Side chains at the interface of a nanobody and an XRE family regulator

The starting design is a 119-residue nanobody (VHH) that rests all three of its binding loops, CDR1 to CDR3, against an XRE family transcriptional regulator from Streptomyces. Plausible as they may seem, the structures and binding effects described here are computed, not measured.

Target sequence: MELAQEVGERLRRLRQGCGLSLSELARRSGVGKGTLSELETGRRNPTLETLYALTTALEAPLSTVVGPAPVQGAAVHAVLTDRVQDAAAVSEVYRIRIQSGAVQRSAAHVPGTEEHLLVFSGTARVGPASAPFEVSPGGHARWAADVPHQYEAVGRDVEGLLVVRYPVE

Starting design: EVQLVESGGGLVQAGGSLRLSCAASGFEVEFLSMYWYRQAPGKQRVVVASINMFGIIKYSNSVKGRFTISRDNAKNTVYLQMNSLKPEDTAVYYCARGFGFSIRRPDHWGQGTQVTVSS

Predicted structure:
């Protein structure tokens, strides 16, 4: 299943449902209008960074445009495995691999967003870009994701489970 | 052009019911957060009910159990069913749209509809 086709259709429907033109979403997200057009028509493979820029500008969880197909960023390979919602929050569950040799940098998500990481193997360096910290195998951490934050593998690749929690309020 | 048009306000005796409607255009109510606010004389505008893009509904404590927010996506309309009305429910009721799914600051407002509950 082509990631680009699935994402493009969902993105266009979300944008149009929100009442935004391509120009307006491009301006809000910082994604070029040509790139956005190519994404919506499935002619460009999306990156994790670009999808977050767009969904943050739409003030929507990443899962509104991402299905079960893997998404790749600069260092993080992510697969959405579940989405749980209740009156307090929408929580997205991802199986992730953090690839050694690069840093995944993420802009702030919508206000109040938190992330949790459970590390299965490897040592992760994660959290707010201003004060990242290490998480060992079997360890769990939580950090504010509504500020710039990052993910890095220390030495070898990291396998883990990432939960992104968007508060409804 | 985003527009929100409220209707259904009026005068009602305490214990009565009213149903407010909010017809939306320029966007689809299914994809954004929708709110009912009210403003009593001399007071600040406060939220009474909301529904987000995932169908998650919230009420203020003062209306919980008496008011029901709903939406009809085919008609692009949001409703507020108000039962067991009390004189303290007297206010101008506003439909509002929030961008995204979270309860932040609404970015568009209707002109409001007056609800007056007599004792």
């Amino acid at each position: 299943m082509e990631l680009a086709q699935e994402v493009g259709e969902r993105l266009r429907r979300l944008r149009q449902g929100c009442g935004l033109s391509l120009s307006e979403l491009a301006r809000r997200s910082g994604v070029g209008k040509g790139t956005l057009s190519e994404l919506e028509t499935g002619r460009r493979n999306p990156t994790l960074e670009t999808l977050y820029a767009l969904t943050t500008a739409l003030e929507a969880p990443l899962s509104t445009v991402v299905g079960p197909a893997p998404v790749q960023g600069a260092a993080v390979h992510a697969v959405l495995t579940d989405r749980v919602q209740d009156a307090a929050a929408v929580s997205e569950v991802y199986r992730i691999r953090i690839q050694s040799g690069a840093v995944q940098r993420s802009a702030a998500h919508v206000p109040g967003t938190e992330e949790h990481l459970l590390v299965f193997s490897g040592t992760a360096r994660v959290g707010p870009a201003s004060a990242p910290f290490e998480v060992s195998p079997g360890g769990h951490a939580r950090w504010a994701a509504d500020v710039p934050h990052q993910y890095e593998a220390v030495g070898r690749d990291v396998e883990g489970l990432l939960v992104v929690r968007y508060p409804v309020e | 052009e985003v527009q929100l048009v409220e209707s259904g306000g009026g005068l009602v005796q305490a214990g009565g019911s009213l149903r407010l409607s909010c017809a939306a255009s320029g966007f689809e109510v299914e994809f954004l957060s929708m709110y009912w606010y009210r403003q009593a004389p001399g007071k600040q505008r406060v939220v009474v009910a909301s529904i987000n893009m995932f169908g998650i509904i919230k009420y203020s404590n003062s209306v919980k159990g008496r008011f029901t927010i709903s939406r009809d996506n085919a008609k692009n309309t949001v409703y507020l069913q108000m039962n067991s009305l009390k004189p303290e429910d007297t206010a101008v009721y506003y439909c509002a749209r929030g961008f995204g799914f979270s309860i932040r600051r609404p970015d568009h407002w209707g002109q409001g509809t007056q609800v007056t509950v007599s004792s």

Numbering runs sequentially along each chain, not by an antibody scheme, and residues belong to the binder unless marked as the target's. CDR1 lies along a helix, with F31 against target R13, L14 and G17. In CDR2, F54 sits among target P61, T64, R83, Q85 and V90. CDR3 stretches from target C18 to target E169. Each candidate is made from the best design so far, called the template, and compared with it.

The first candidate is F101L+I103R, in CDR3. F101 rests on target A60, P61 and Y166, and I103 on target E169. The pair is predicted to make the binder stickier, and this becomes the template. L101 touches target P61, V90 and Y166 and forms a backbone hydrogen bond with target E59, while R103 makes a salt bridge to target E169. The charge pairing may help, but the two effects are not separated.

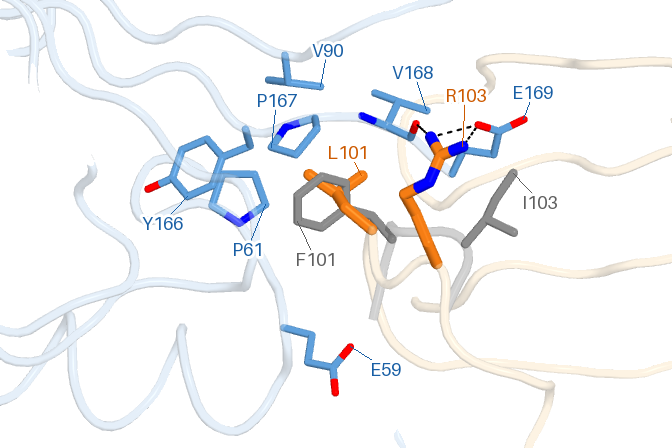
F101L+I103R near target E59, P61, Y166 and E169, with old side chains gray, new ones orange and target residues blue. These views use one predicted model apiece and draw its polar contacts as dashes; only those that persist from model to model count as bonds in the text.

K58S changes a CDR2 lysine that hydrogen-bonds to the backbone of target A87 and V168 and leans on target E169. The modelled binder is likely looser than the template, which stays. S58 makes no lasting contact, and R103 stops packing against target E169. Serine is probably too short to replace the lysine's bonds.

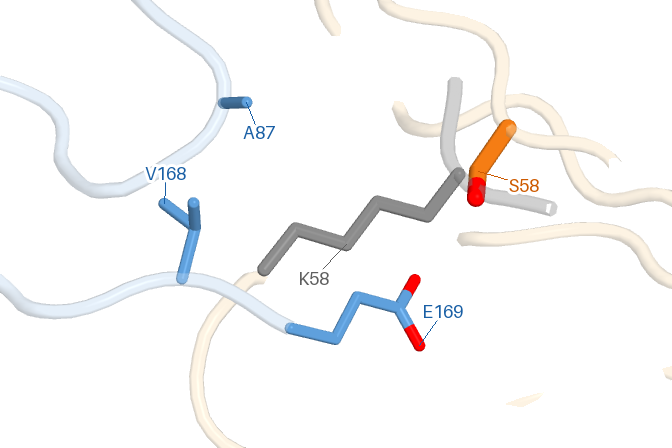
K58S beside target A87, V168 and E169.

In F31S+I56V, the CDR1 phenylalanine covers target R13, L14 and G17, and the CDR2 isoleucine meets target Q85, D86, A87 and V168. Against the template, predicted binding is weaker, and the pair is dropped. S31 reaches only target G17 and V56 only target Q85, so lost packing at either site could be responsible.

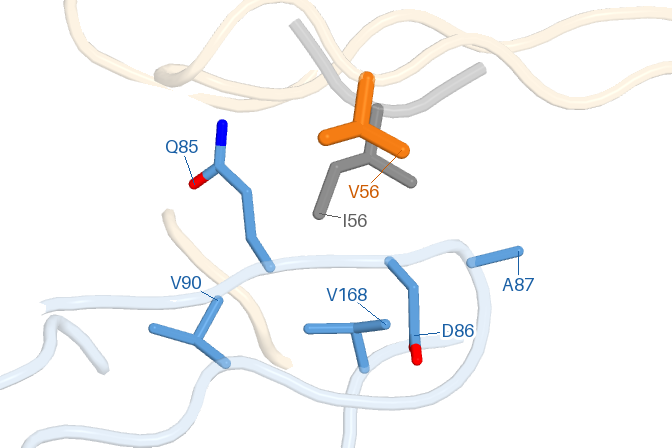
I56V with target Q85, D86, A87 and V168.

Next is N52S+F99D. N52 in CDR2 just grazes target V168, while F99 in CDR3 lies against target C18, L20, R28 and E59. These mutations render the binder far less sticky in the prediction and are not kept. No reliable bound arrangement emerges. Aspartate plausibly suits neither the nonpolar surface nor the acidic target E59, though N52S may contribute.

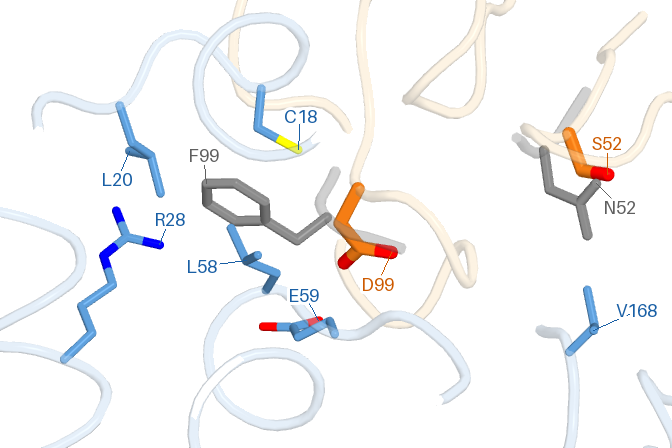
N52S+F99D with target C18, L20, R28, E59 and V168.

F31L+F54S replaces the CDR1 ring on the target helix and the CDR2 ring among target P61, T64, R83, Q85 and V90. Binding is expected to be much looser, so the template stands. The binder cannot be placed with confidence. Both patches may need a broad nonpolar side chain, but their shares of the loss are unknown.

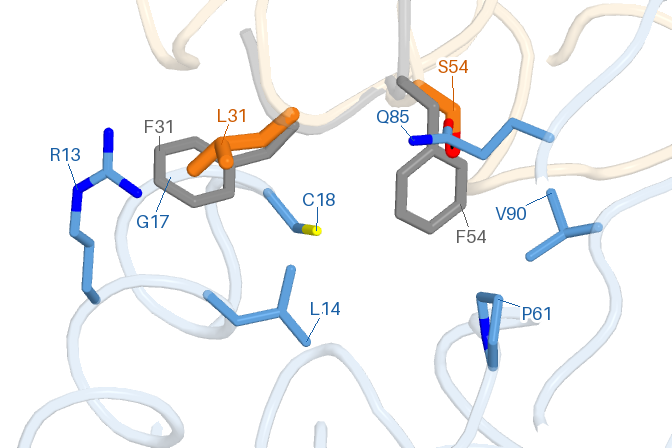
F31L+F54S with target R13, L14, G17, P61, Q85 and V90.

F99V+R103N alters CDR3, where F99 touches the patch around target C18 and L20 and R103 pairs with target E169. Compared with the template, it is computed to be far weaker and is set aside. The binding geometry is uncertain. Valine offers less surface than phenylalanine and asparagine has no charge, and either could matter.

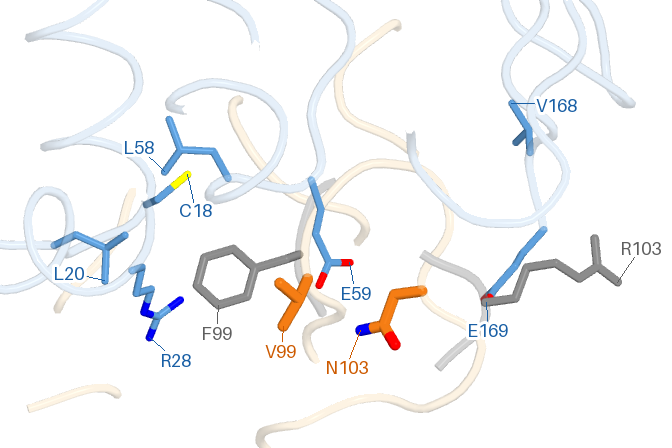
F99V+R103N with target C18, L20, R28, E59 and E169.

F54Y+F99Y adds a hydroxyl to each of two rings, one against target P61 and V90, the other against target C18 and L20. The additions make the modelled binder far less sticky, and both phenylalanines stay. There is no dependable complex to inspect. Perhaps at least one site lacks room for a hydroxyl, or a partner to hydrogen-bond with it.

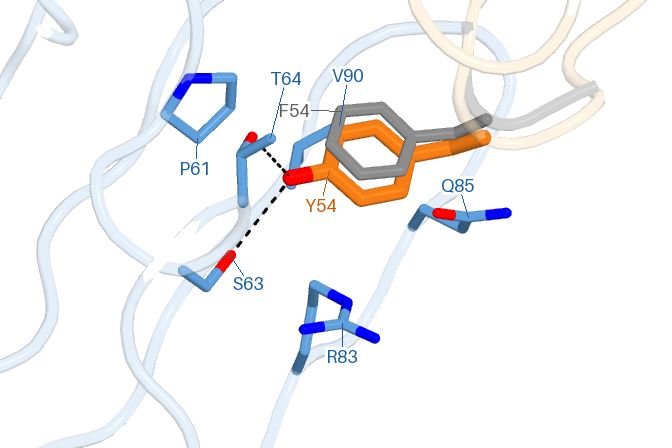
F54Y among target P61, T64, R83, Q85 and V90.

In F27W+L101I, F27 of CDR1 only brushes target G17, C18 and G19, while L101 rests on target P61, V90 and Y166. Predicted binding is about on par with the template, which is retained. W27 remains peripheral, and I101 keeps the leucine's packing and its backbone bond to target E59. Such similar contacts fit the similar outcome.

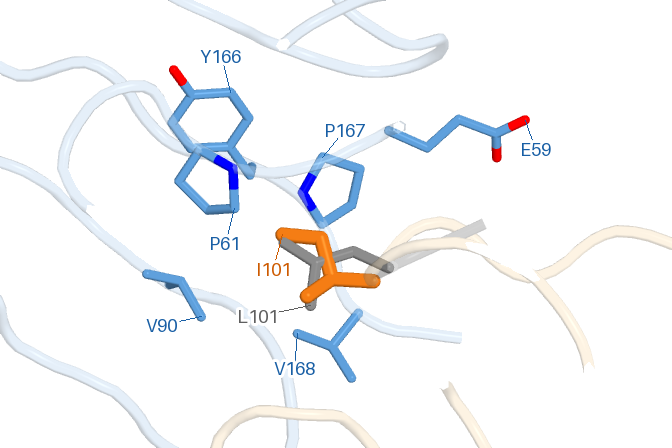
L101I with target E59, P61, V90 and Y166.

F31L+K58W changes the ring over target R13, L14 and G17, along with the lysine bonded to target A87 and V168. Relative to the template, the prediction is much weaker binding, and neither mutation is kept. No convincing placement is found. Leucine may cover the helix less well, or tryptophan may be too bulky for the lysine's place.

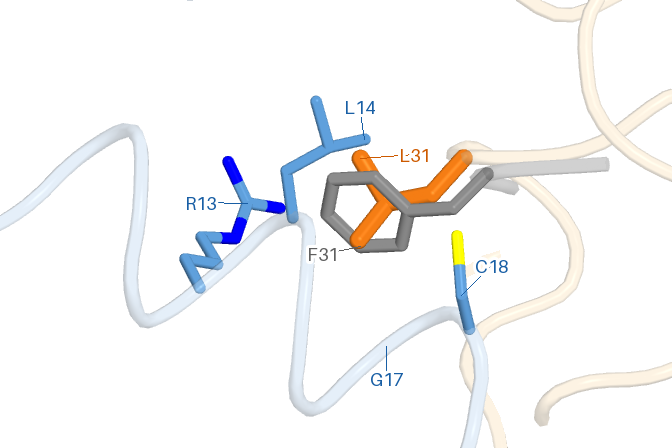
F31L against target R13, L14, G17 and C18.

K58S+L101F replaces that same lysine and the CDR3 leucine on target P61, V90 and Y166. Together they are predicted to render the binder stickier, and both enter the template. S58 has no stable contact, but F101 keeps the leucine's partners and adds packing on target E59, A60 and V110. Since K58S alone is unfavorable, the gain points to F101, probably because its ring fills the site more fully.

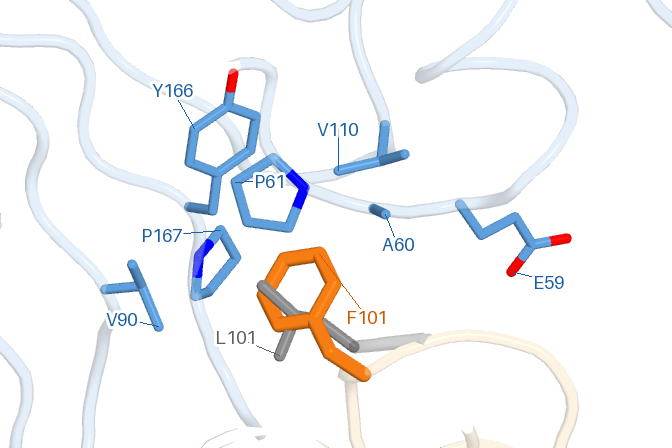
L101F with target E59, A60, P61, V90, V110 and Y166.

E30Y+S58D involves a CDR1 glutamate salt-bridged to target R13 and the CDR2 serine, which has no steady partner. The computed binder is likely far looser than the template and is discarded. Its position on the target is unresolved. Tyrosine cannot keep the salt bridge, and aspartate might be repelled by target E169.

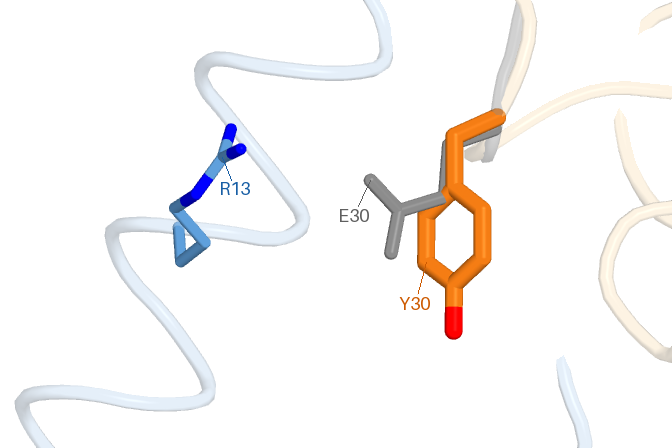
E30Y beside target R13.

R103F changes a CDR3 arginine that, in the current template, holds only a backbone hydrogen bond with target V168. Against that template, predicted binding is stronger, and F103 is carried forward. It keeps the bond and also packs against target V168, while F101 gains target P167 but gives up packing on target E59 and A60. A nonpolar ring seems to suit the valine better than a charged group does.

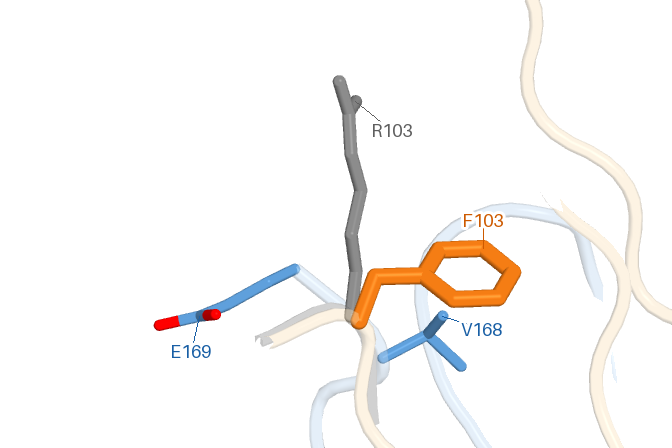
R103F beside target V168 and E169.

In F27T+S102T, F27 lightly touches target G17, C18 and G19, and S102 in CDR3 hydrogen-bonds to the backbone of target P167. The pair leaves the binder far less sticky by prediction, and the template is unchanged. T27 bonds to the backbone of target G17, and T102 trades the serine's bond for packing on target V168. E28 loses a salt bridge to target R13, F99 leaves target L58, and F101 leaves target P167. These losses may outweigh the new contacts.

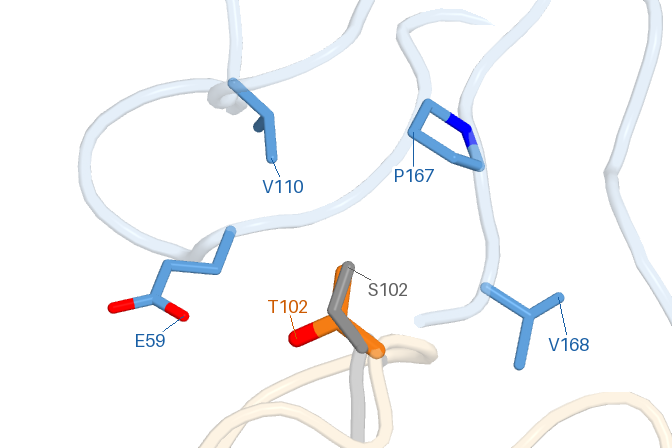
S102T with target E59, V110, P167 and V168.

G100M gives a side chain to a CDR3 glycine that skims target L58 and E59. Binding is expected to be far looser than the template's, so glycine stays. No trustworthy complex results. Methionine may crowd the target, or the loop may need a backbone shape that glycine adopts most easily.

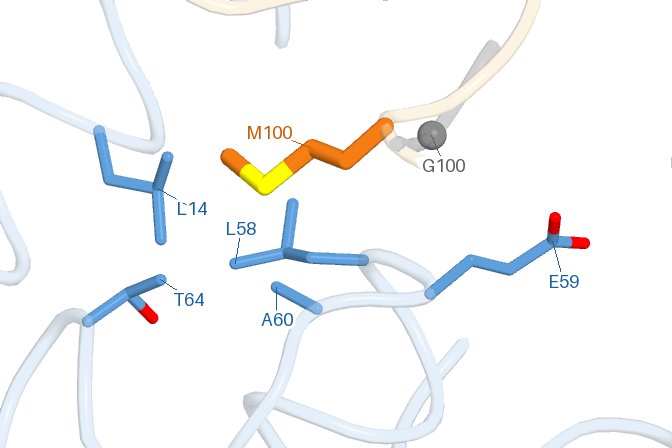
G100M near target L14, L58, E59, A60 and T64.

F31M+G100A changes the ring on target R13, L14 and G17 and the same glycine beside target L58 and E59. Versus the template, it is predicted to be far weaker and is not adopted. The binder has no well-defined placement. Even a methyl group may be too much at position 100, although losing the F31 ring could also explain the result.

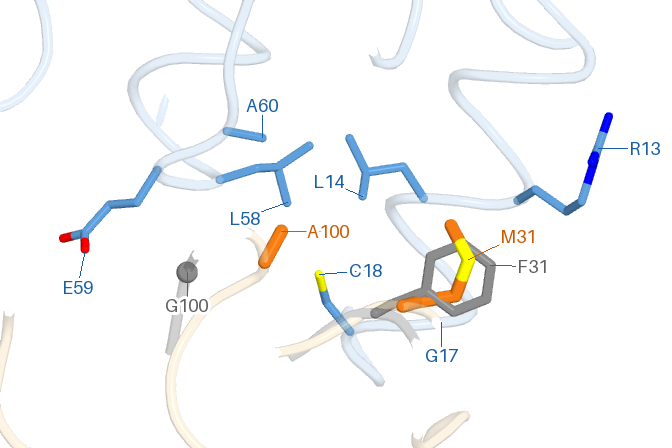
F31M+G100A with target R13, L14, G17, L58 and E59.

F27L changes only the CDR1 ring at the fringe of target G17, C18 and G19. It renders the modelled binder much less sticky, and F27 is kept. L27 grazes target G17, F99 loses target L58, and S102 shifts its hydrogen bond from target P167 to target E59. The slight direct contacts do not explain so large a drop, and the ring may instead support the binder's loops.

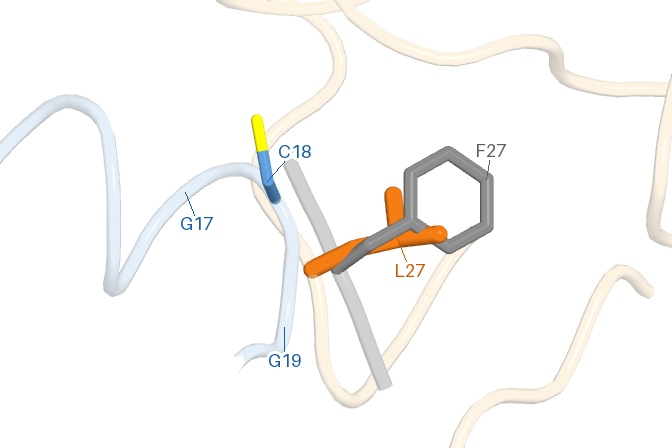
F27L beside target G17, C18 and G19.

F101L, now on its own, replaces the ring lying on target P61, V90, Y166, P167 and V168. The prediction is a far looser binder, and the template holds. L101 keeps the backbone bond to target E59 but misses target P167, while S102 and F103 lose their hydrogen bonds to target P167 and V168. The ring probably steadies this stretch of CDR3. The first candidate may therefore have improved despite its leucine, though its neighbors differ.

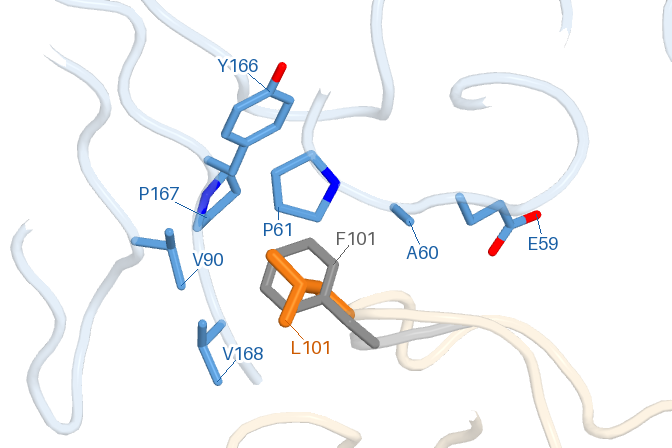
F101L with target E59, P61, V90, Y166, P167 and V168.

F54Q+G100T replaces the CDR2 ring on target P61, T64, R83 and V90 and the glycine near target L58 and E59. Set against the template, computed binding is far weaker, and the pair is rejected. Q54 hydrogen-bonds to target R83 and touches target Q85 but lacks the ring's nonpolar contacts. T100 scarcely meets target E59, and F101 loses its backbone bond to that residue. Lost packing and a disturbed CDR3 are both plausible causes.

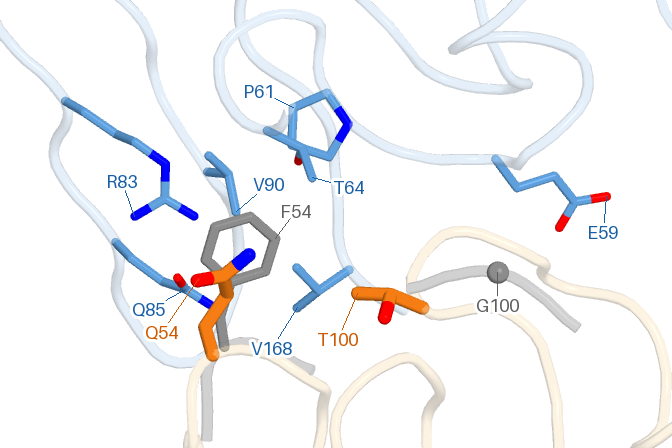
F54Q+G100T with target E59, P61, T64, R83, Q85 and V90.

The best design overall is the template established by R103F. It differs from the start by K58S+I103F, position 101 having returned to phenylalanine. It is predicted to bind far better than the start, with a confidently modelled interface.

Final design: EVQLVESGGGLVQAGGSLRLSCAASGFEVEFLSMYWYRQAPGKQRVVVASINMFGIISYSNSVKGRFTISRDNAKNTVYLQMNSLKPEDTAVYYCARGFGFSFRRPDHWGQGTQVTVSS

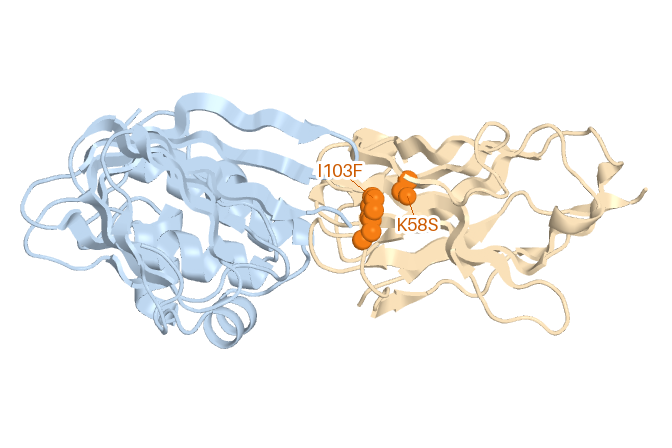
The whole final complex, with the target pale blue, the binder pale orange and the side chains that differ from the start as orange spheres.

For this target, the predictions favor an interface carried by phenylalanines: F31 on the helix at target R13 to G17, F54 between target P61 and V90, F99 by target C18 and L20, F101 over target P61 and Y166, and F103 on target V168. Single mutations support the choices at 101 and 103, whereas the evidence for 31, 54 and 99 comes from paired changes. Around these rings, the favored design keeps I56 against target A87, an acidic E28 by target R13, and hydrogen bonds from F101, S102 and F103 to the target backbone.

The predictions also favor glycine at 100 and an aromatic residue at 27, although neither makes much contact. Serine at 58 is tolerated alongside F101, with no sign that it helps in itself. They argue against shrinking the interface rings, making them polar or adding bulk at 100, even when the variant gains a hydrogen bond in exchange.